A phenylalanine on a strand, ringed by other hydrophobic side chains, marks the centre of a binding site on a STAS/SEC14 domain-containing protein from Rhodocytophaga. The binder is an 86-residue minibinder that meets this target with two helices. Every structure and binding effect here is a computed prediction, not a measurement.

Target: MENTFTSLTYPTKTGISVHNKGNFVETYNKNGKLIHIIDTKEASNKIAIHRWLGVASDEEVKEIFDGHLFELIKTGGYTKLMADTSKMDGFFDGVNQWLADYYIPKLLKTGVKYNAFLVSEEFFSYLTDEGFDGVVESIFTTQMFGSEDKAIQWLKSVNC

Starting binder: SDEGLTPEEKEKKRQIKLLKALDKKLAKKAKAARKEVDAVEKEIAENGLENDEEAQAELARKSKKYRNVSLQRPIVTFALYFLIYQ

Computed backbone of the complex, before any changes:
């Protein structure tokens, strides 16, 4: 028998399926499409990597953030996040107030202090071309990157 | 006013201002992209183009543009409030 990962399907509001595969946790929508991955390869550095893929509804996003992702961050004692949105095909804007009013205050109580966004090259170029370089280079507790290697390098550097 | 602020506090204030300006610009861009989607949807409905390959390709392209701009706003909102609450 090859090393098989036990897949767990959680009762969920939106019909998502969460599958723990050791070093990563995959989330599929109700139609069987992969929409989110947690990658724990940098756990020794207290960096939780999570990646968004395809299209997720507002309610799927909230359920992932406030469900198994939050529990993994809290129980693993992670202090740093890398959120990969570079391959995301859409994200509905109905979560902005929920993030501001509910999720971010809750997240900051877990000890998370630093967040890197890995963004699409198109958005990264927009930021630099439109004069928002300060957002890319200067934010103490969060930064935006076009390269995963640079994002991880930065997250490893900020504990000094 | 920046009087009495440490260099760190001044930089935080500057970054908050930048992130707010970025969100405002993204909101305007998203609104414009949504109008383009609405216009194509209206043309399809008024002219019976639901099965027209070129009309559907145009709708898909405008819809993708709208979604790509729209996803940027939660990223900016996260960065903004992650900074504010610290």
């Amino acid at each position: 028998m090859e090393n098989t990962f036990t897949s767990l399907t959680y009762p969920t509001k939106t019909g998502i399926s969460v599958h723990n595969k050791g070093n990563f946790v995959e989330t599929y929508n109700k139609n069987g499409k992969l929409i989110h991955i947690i990658d724990t390869k940098e756990a020794s550095n207290k960096i939780a990597i999570h990646r968004w893929l395809g299209v997720a509804s507002d309610e799927e996003v909230k359920e992932i953030f406030d469900g198994h992702l939050f529990e993994l961050i809290k129980t693993g004692g992670y202090t740093k996040l890398m959120a990969d949105t570079s391959k995301m095909d859409g994200f509905f804007d109905g979560v902005n107030q929920w993030l501001a009013d509910y999720y971010i205050p809750k997240l900051l109580k877990t000890g998370v202090k630093y967040n890197a966004f890995l963004v699409s090259e198109e958005f990264f170029s927009y930021l630099t071309d439109e004069g928002f370089d300060g957002v890319v280079e200067s934010i103490f507790t969060t930064q935006m990157f076009g390269s995963e290697d640079k994002a991880i390098q930065w997250l490893k550097s900020v504990n000094c | 006013s920046d009087e009495g602020l440490t260099p760190e506090e001044k930089e935080k204030k500057r970054q908050i201002k930048l992130l707010k300006a970025l969100d405002k610009k993204l909101a305007k861009k998203a609104k414009a992209a949504r109008k383009e989607v609405d216009a194509v949807e209206k043309e399809i409905a008024e002219n019976g183009l639901e099965n027209d390959e070129e009309a559907q390709a145009e709708l898909a392209r405008k819809s993708k543009k709208y979604r790509n701009v729209s996803l940027q706003r939660p990223i900016v909102t996260f960065a903004l409030y992650f900074l504010i609450y610290q």

Each design changes the binder and is compared with the best design so far, initially the starting one.

Is E11->Y/Q15->N/R73->E/Q86->M expected to increase affinity for the target?

Prediction: No; a decrease is expected. Binder Q15 hydrogen-bonds to the target backbone at S138 and F140, whereas N15 and Y11 bond to target D133 in a shifted pose. M86 trades a bond to the target's K113 backbone for hydrophobic packing, and E73 has no steady partner. The new contacts apparently cannot replace the old.

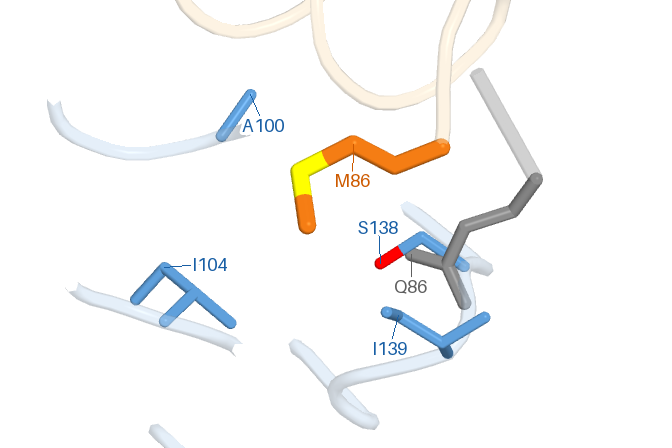
Q86->M near target A100, I104 and I139, with the old binder overlaid on the new pose (old side chain gray, new orange, target blue). Dashes in these pictures mark polar contacts in a single prediction; some don't hold up in repeat predictions, and the text doesn't count them.

State whether E11->N/T77->R/F82->Y/Y85->M looks favourable or unfavourable for binding.

Prediction: Strongly unfavourable. Binder F82 nestles between target L108 and residues 112 to 115. Y82 bonds to the V112 backbone but leaves Y114 and T141, so its hydroxyl may fit poorly. M85 loses the tyrosine's bond to the target's A100 backbone, R77 stays against N96, and N11 moves from F140 to I139.

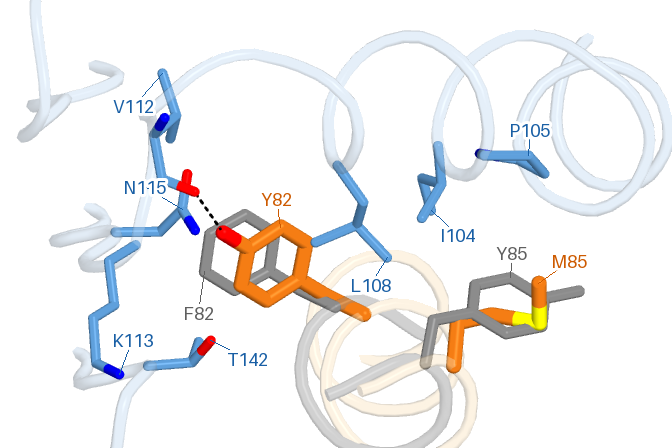
F82->Y/Y85->M with target I104, P105, L108 and V112.

Pick the word for the predicted binding of R67->K/I75->A/F78->H/L83->N: stronger or weaker?

Prediction: Weaker. A75 no longer reaches target T85 and V119, and the more polar H78 loses L107 and N115. Both probably underfill the hydrophobic patch around target F117, the central phenylalanine. K67 also gives up the salt bridge to target D89, while position 83 stays peripheral.

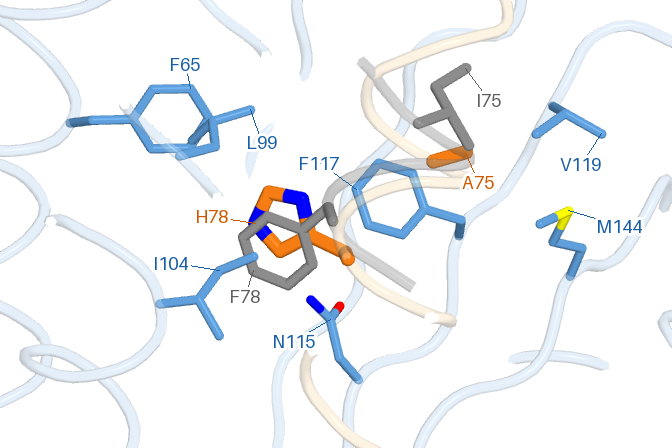
F78->H/I75->A with target L99, I104, F117 and M144.

I only have budget for variants predicted to improve binding. Does A21->I/L26->W/F82->W/Q86->I qualify?

Prediction: It doesn't; modelled binding goes down. I21 packs against target F132, W26 keeps F123 and Y126, and W82 retains most of the phenylalanine's neighbours while bonding to T141. However, I86 cannot bond to the target's K113 backbone, and binder Q15 loses its original partners. Extra bulk does not seem to compensate.

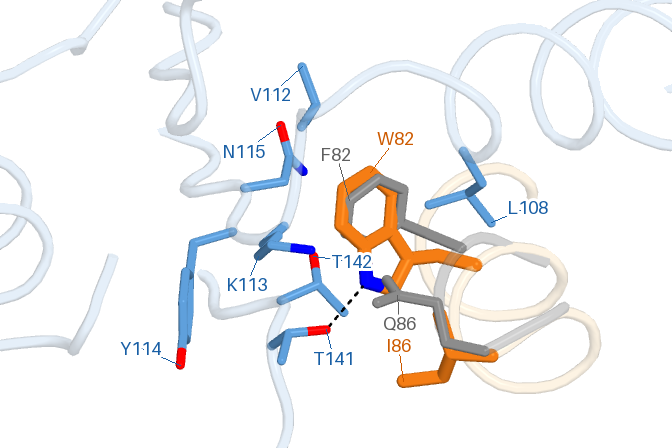
F82->W/Q86->I with target L108, K113 and T141.

Categorise N68->E/Q86->I: affinity-enhancing, affinity-reducing or affinity-neutral.

Prediction: Affinity-reducing. Binder N68 only grazes the acidic target residues D89 and E122, and E68 makes no lasting contact, perhaps through repulsion. I86 still packs against target L108 and T141 but lacks the bond to K113. Binder Q15 again loses its hold.

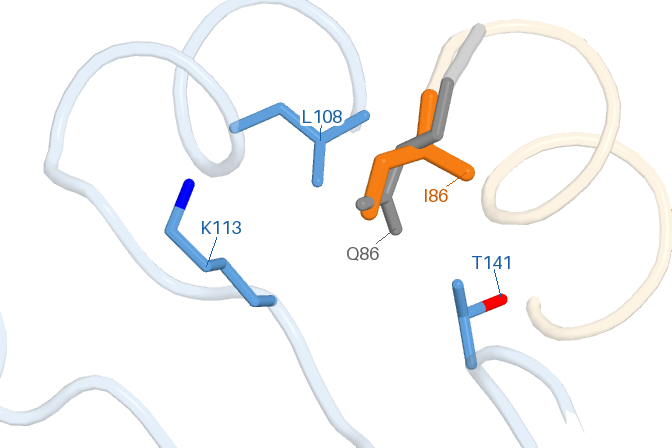
Q86->I with target L108, K113 and T141.

Should E8->L/K25->V/F78->L/A79->H increase affinity?

Prediction: No; a decrease is expected. L8 adds contact with target I139, and H79 packs along residues 142 to 144. But V25 drops the salt bridge to target E130, and L78 misses L107 and N115, as histidine did. Hydrophobicity alone may not be enough at position 78.

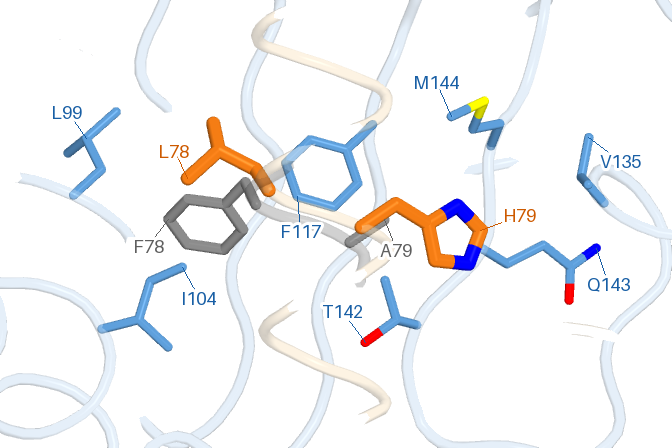
F78->L/A79->H with target L99, I104, F117 and M144.

Does K10->R/Q15->M/L18->I/Q72->H look favourable or unfavourable for binding?

Prediction: Neither; it looks neutral. M15 replaces glutamine's backbone bonds with packing against target G134, V135 and S138, suggesting those bonds are not essential. I18 moves from target G134 and V135 to F132, H72 stays on F123, and position 10 remains off the interface.

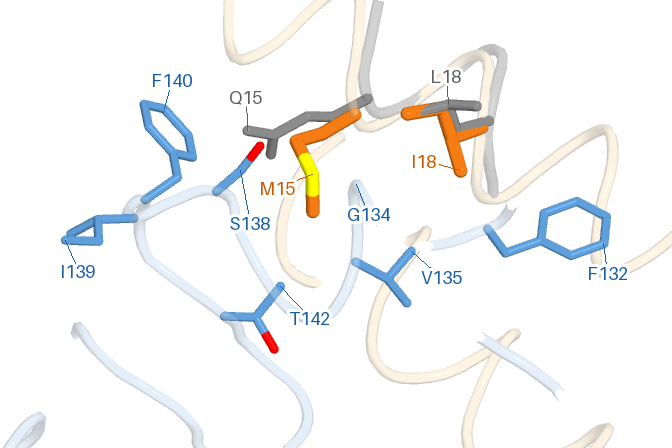
Q15->M/L18->I with target F132, V135 and S138.

Is binding predicted to be stronger or weaker with K25->M/L71->H?

Prediction: Neither; about equal. M25 keeps target F132 but loses the E130 salt bridge. H71 preserves leucine's contacts with target M88 and F91, adds G90, and bonds backbone to backbone with F91. Gains and losses may cancel.

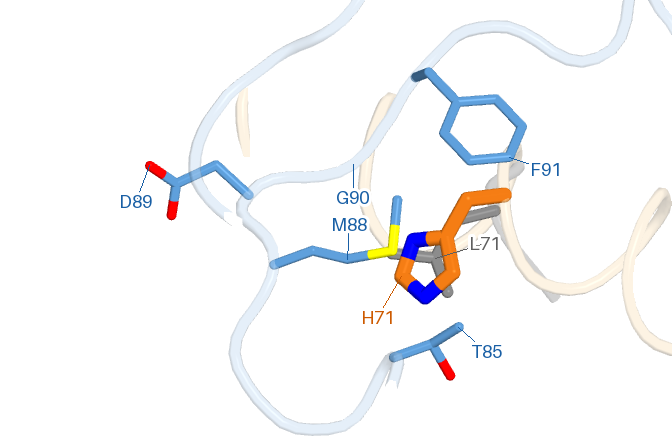
L71->H with target M88, G90 and F91.

Does R14->A/K29->P/R67->K/N68->D qualify as a predicted improvement?

Prediction: It doesn't; modelled binding is flat. Binder positions 14, 29 and 68 go from glancing contact to nothing steady. K67 keeps a bond to the target's D89 backbone without the salt bridge, so that charge pair appears dispensable.

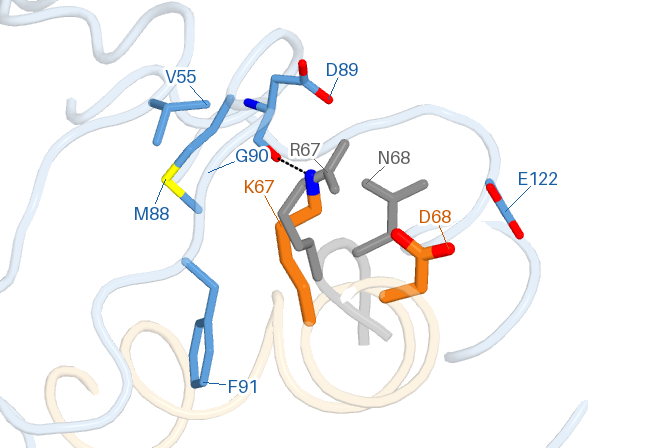
R67->K/N68->D with target D89, G90 and E122.

Is R14->E/L19->Y/F78->K/L83->Q affinity-enhancing, affinity-reducing or affinity-neutral?

Prediction: Strongly affinity-reducing. The complex cannot be modelled reliably, so the new contacts are unknown. Beforehand, binder R14 and L83 are marginal and L19 rests on target I139. The likeliest cause is K78, which would bury a charge among target L99, I104 and F117.

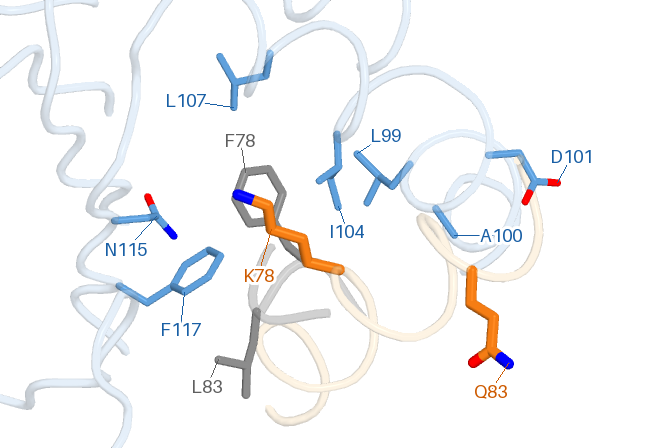
F78->K/L83->Q overlaid on the earlier design's pose, with target L99, I104 and F117.

Is Y66->L/R67->Q/P74->L/A79->S expected to increase affinity?

Prediction: Yes, an increase is expected, and all four changes carry forward. Binder P74 touches target N96, whereas L74 reaches the rings of F92 and F117. Removing proline may also steady the helix. L66 packs against target F91 and D93, Q67 swaps the D89 salt bridge for backbone bonds to M88 and G90, and S79 meets I139. The pose shifts, pairing binder R34 with target D93. No single change can claim the gain.

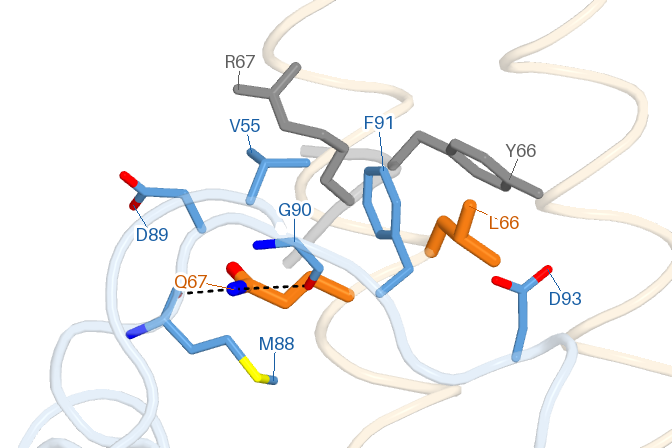
R67->Q/Y66->L with target M88, G90, F91 and D93.

State whether L74->K/Q86->L looks favourable or unfavourable for binding.

Prediction: Unfavourable. K74 bonds to the target's F92 backbone and lies against D93, but abandons F117 as the pose shifts. L86 packs against target L108, K113 and T141, where glutamine now only brushes L108. Losing the hydrophobic contact at position 74 plausibly outweighs this.

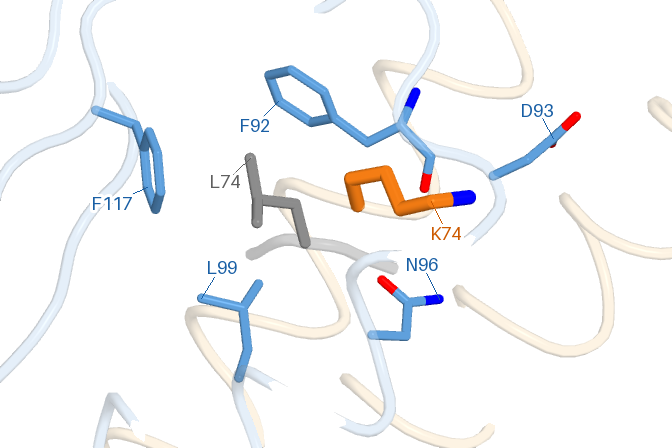
L74->K with target F92, D93 and F117.

Which word fits the predicted binding of L66->Y/Q67->R/Q72->L/S79->A: stronger or weaker?

Prediction: Neither; about equal. Three starting residues return: Y66 stays on target F91, R67 trades backbone bonds for a salt bridge to E122, and A79 moves from I139 to T142. L72 adds target F123 and Y126 to L127 and F132. This hints that the retained binder L74 drives the earlier gain, though L72 could be masking a loss.

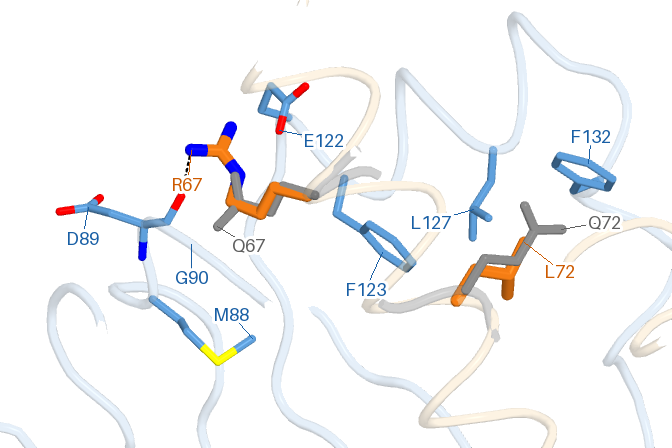
Q67->R/Q72->L with target E122, F123, L127 and F132.

With budget only for predicted improvements, does Q67->M/F78->N/Y81->W/F82->R qualify?

Prediction: It doesn't; modelled binding falls sharply. N78 gains hydrogen bonds but loses target L99 and F117. R82 forfeits most of the phenylalanine's pocket and brings positive charge near target K113. M67 exchanges backbone bonds for packing, and W81 bonds to the target's A100 backbone. Polar groups seem poor substitutes for the two binder rings.

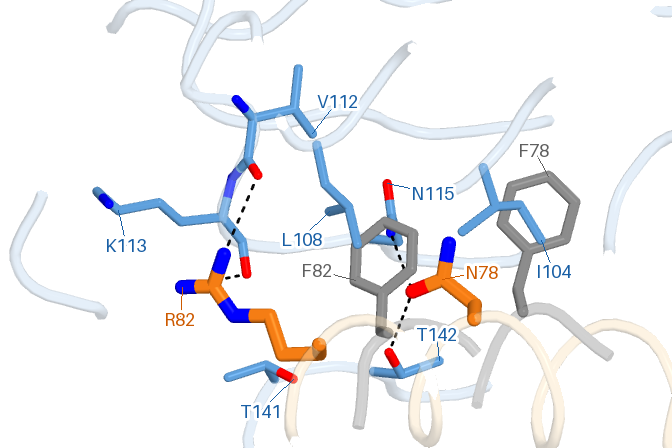
F82->R/F78->N with target I104, K113, N115 and T142.

Categorise T77->Y/Y85->F: affinity-enhancing, affinity-reducing or affinity-neutral.

Prediction: Affinity-reducing. Y77 packs against target N96 and A100 but loses threonine's hydrogen bond to N96. F85 keeps target P105 and adds L108, yet has no hydroxyl for the A100 backbone. Either missing bond could contribute.

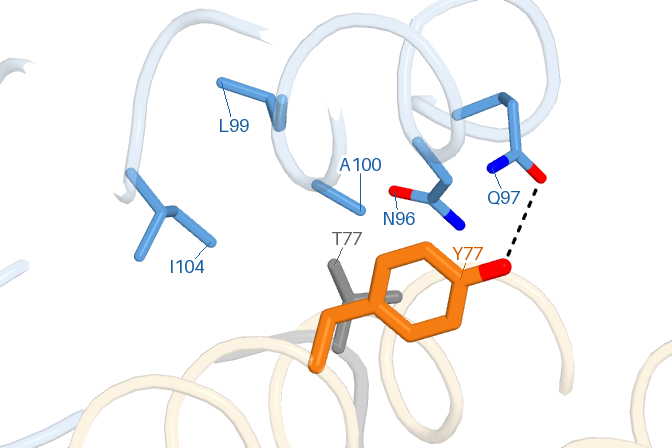
T77->Y with target N96 and A100.

Should L22->V/S63->L increase affinity?

Prediction: No; no change is expected. The shorter V22 leaves target F132 and only skims V135, while L63 touches F91 just as serine does. Neither position appears decisive in this pose.

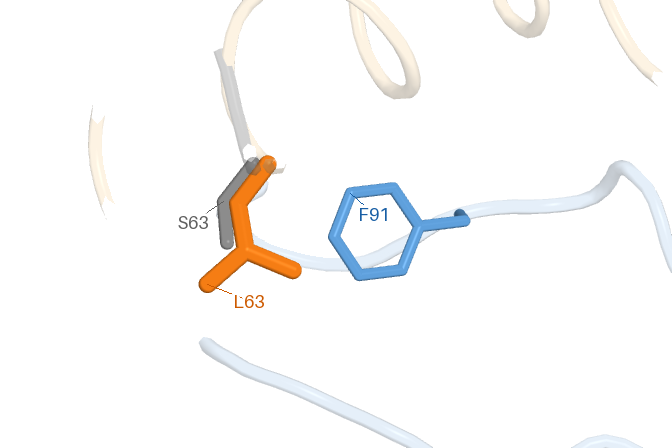
S63->L with target F91.

Does S70->D/R73->W look favourable or unfavourable for binding?

Prediction: Favourable, and both changes carry forward. Binder S70 merely touches target D93, whereas D70 packs along F91 to D93 and bonds to the backbone of F92 and D93. A carboxylate suits backbone NH groups, which may offset the like charge on D93. W73 loses a hydrogen bond to target N96 but lies across both D93 and N96. The two contributions cannot be separated.

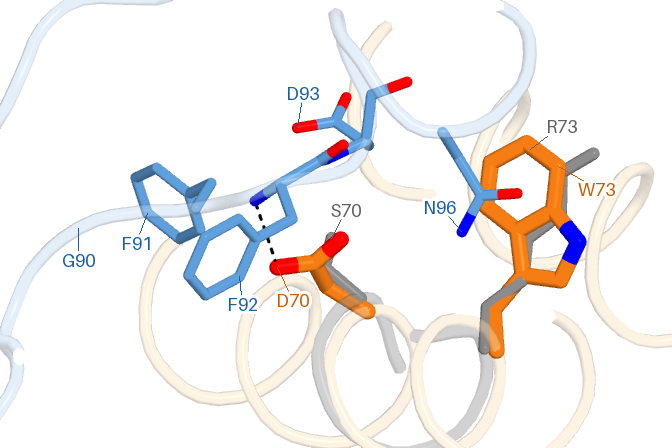
S70->D/R73->W with target F91, F92, D93 and N96.

Is binding predicted to be stronger or weaker with L66->V/F82->N?

Prediction: Much weaker. V66 keeps target F91, but N82 replaces the ring's extensive packing with a hydrogen bond to target N115. Binder D70 also loses its backbone bonds. The emptied pocket is the likeliest explanation.

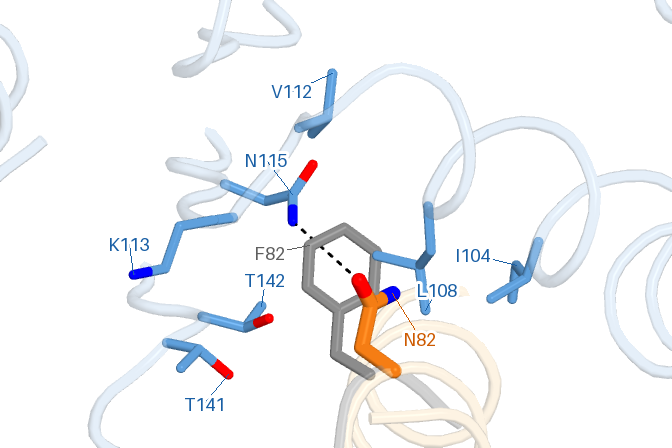
F82->N with target I104, L108, V112 and N115.

The best design overall carries Y66->L/R67->Q/S70->D/R73->W/P74->L/A79->S. It is predicted to bind far better than the starting binder, with a confidently modelled interface.

Final binder: SDEGLTPEEKEKKRQIKLLKALDKKLAKKAKAARKEVDAVEKEIAENGLENDEEAQAELARKSKKLQNVDLQWLIVTFSLYFLIYQ

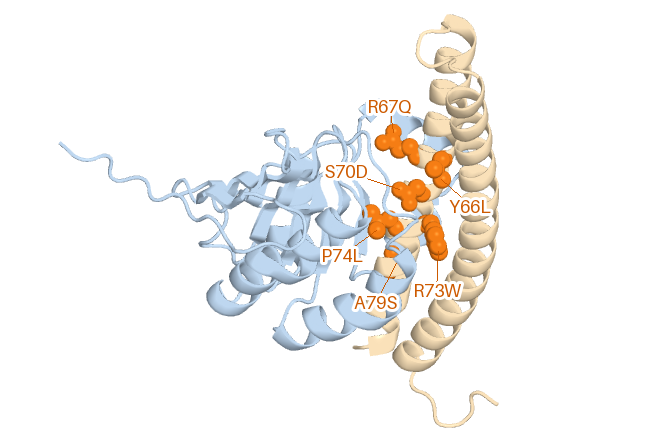
The final complex, with the target pale blue, the binder pale orange and the changed side chains as orange spheres.

What does this target want from a binder? The predictions favour a hydrophobic face on the second helix. Binder L74, I75 and F78 surround target F117, while F82 fills the pocket by L107, L108 and residues 112 to 115. Every design replacing either phenylalanine fares worse, always alongside other changes, and the losses are large when position 78 or 82 becomes lysine, arginine or asparagine.

Around that core, the predictions favour side chains that hydrogen-bond: binder D70 to the target backbone at F92 and D93, T77 to N96, and Q86 to the K113 backbone. They also favour W73 over target D93 and N96, and keeping Y85 beside P105. Binder positions 66 and 67 and several on the first helix look more tolerant. Avoid shrinking the core, putting charge into it, or trading the bonds at its rim for extra bulk.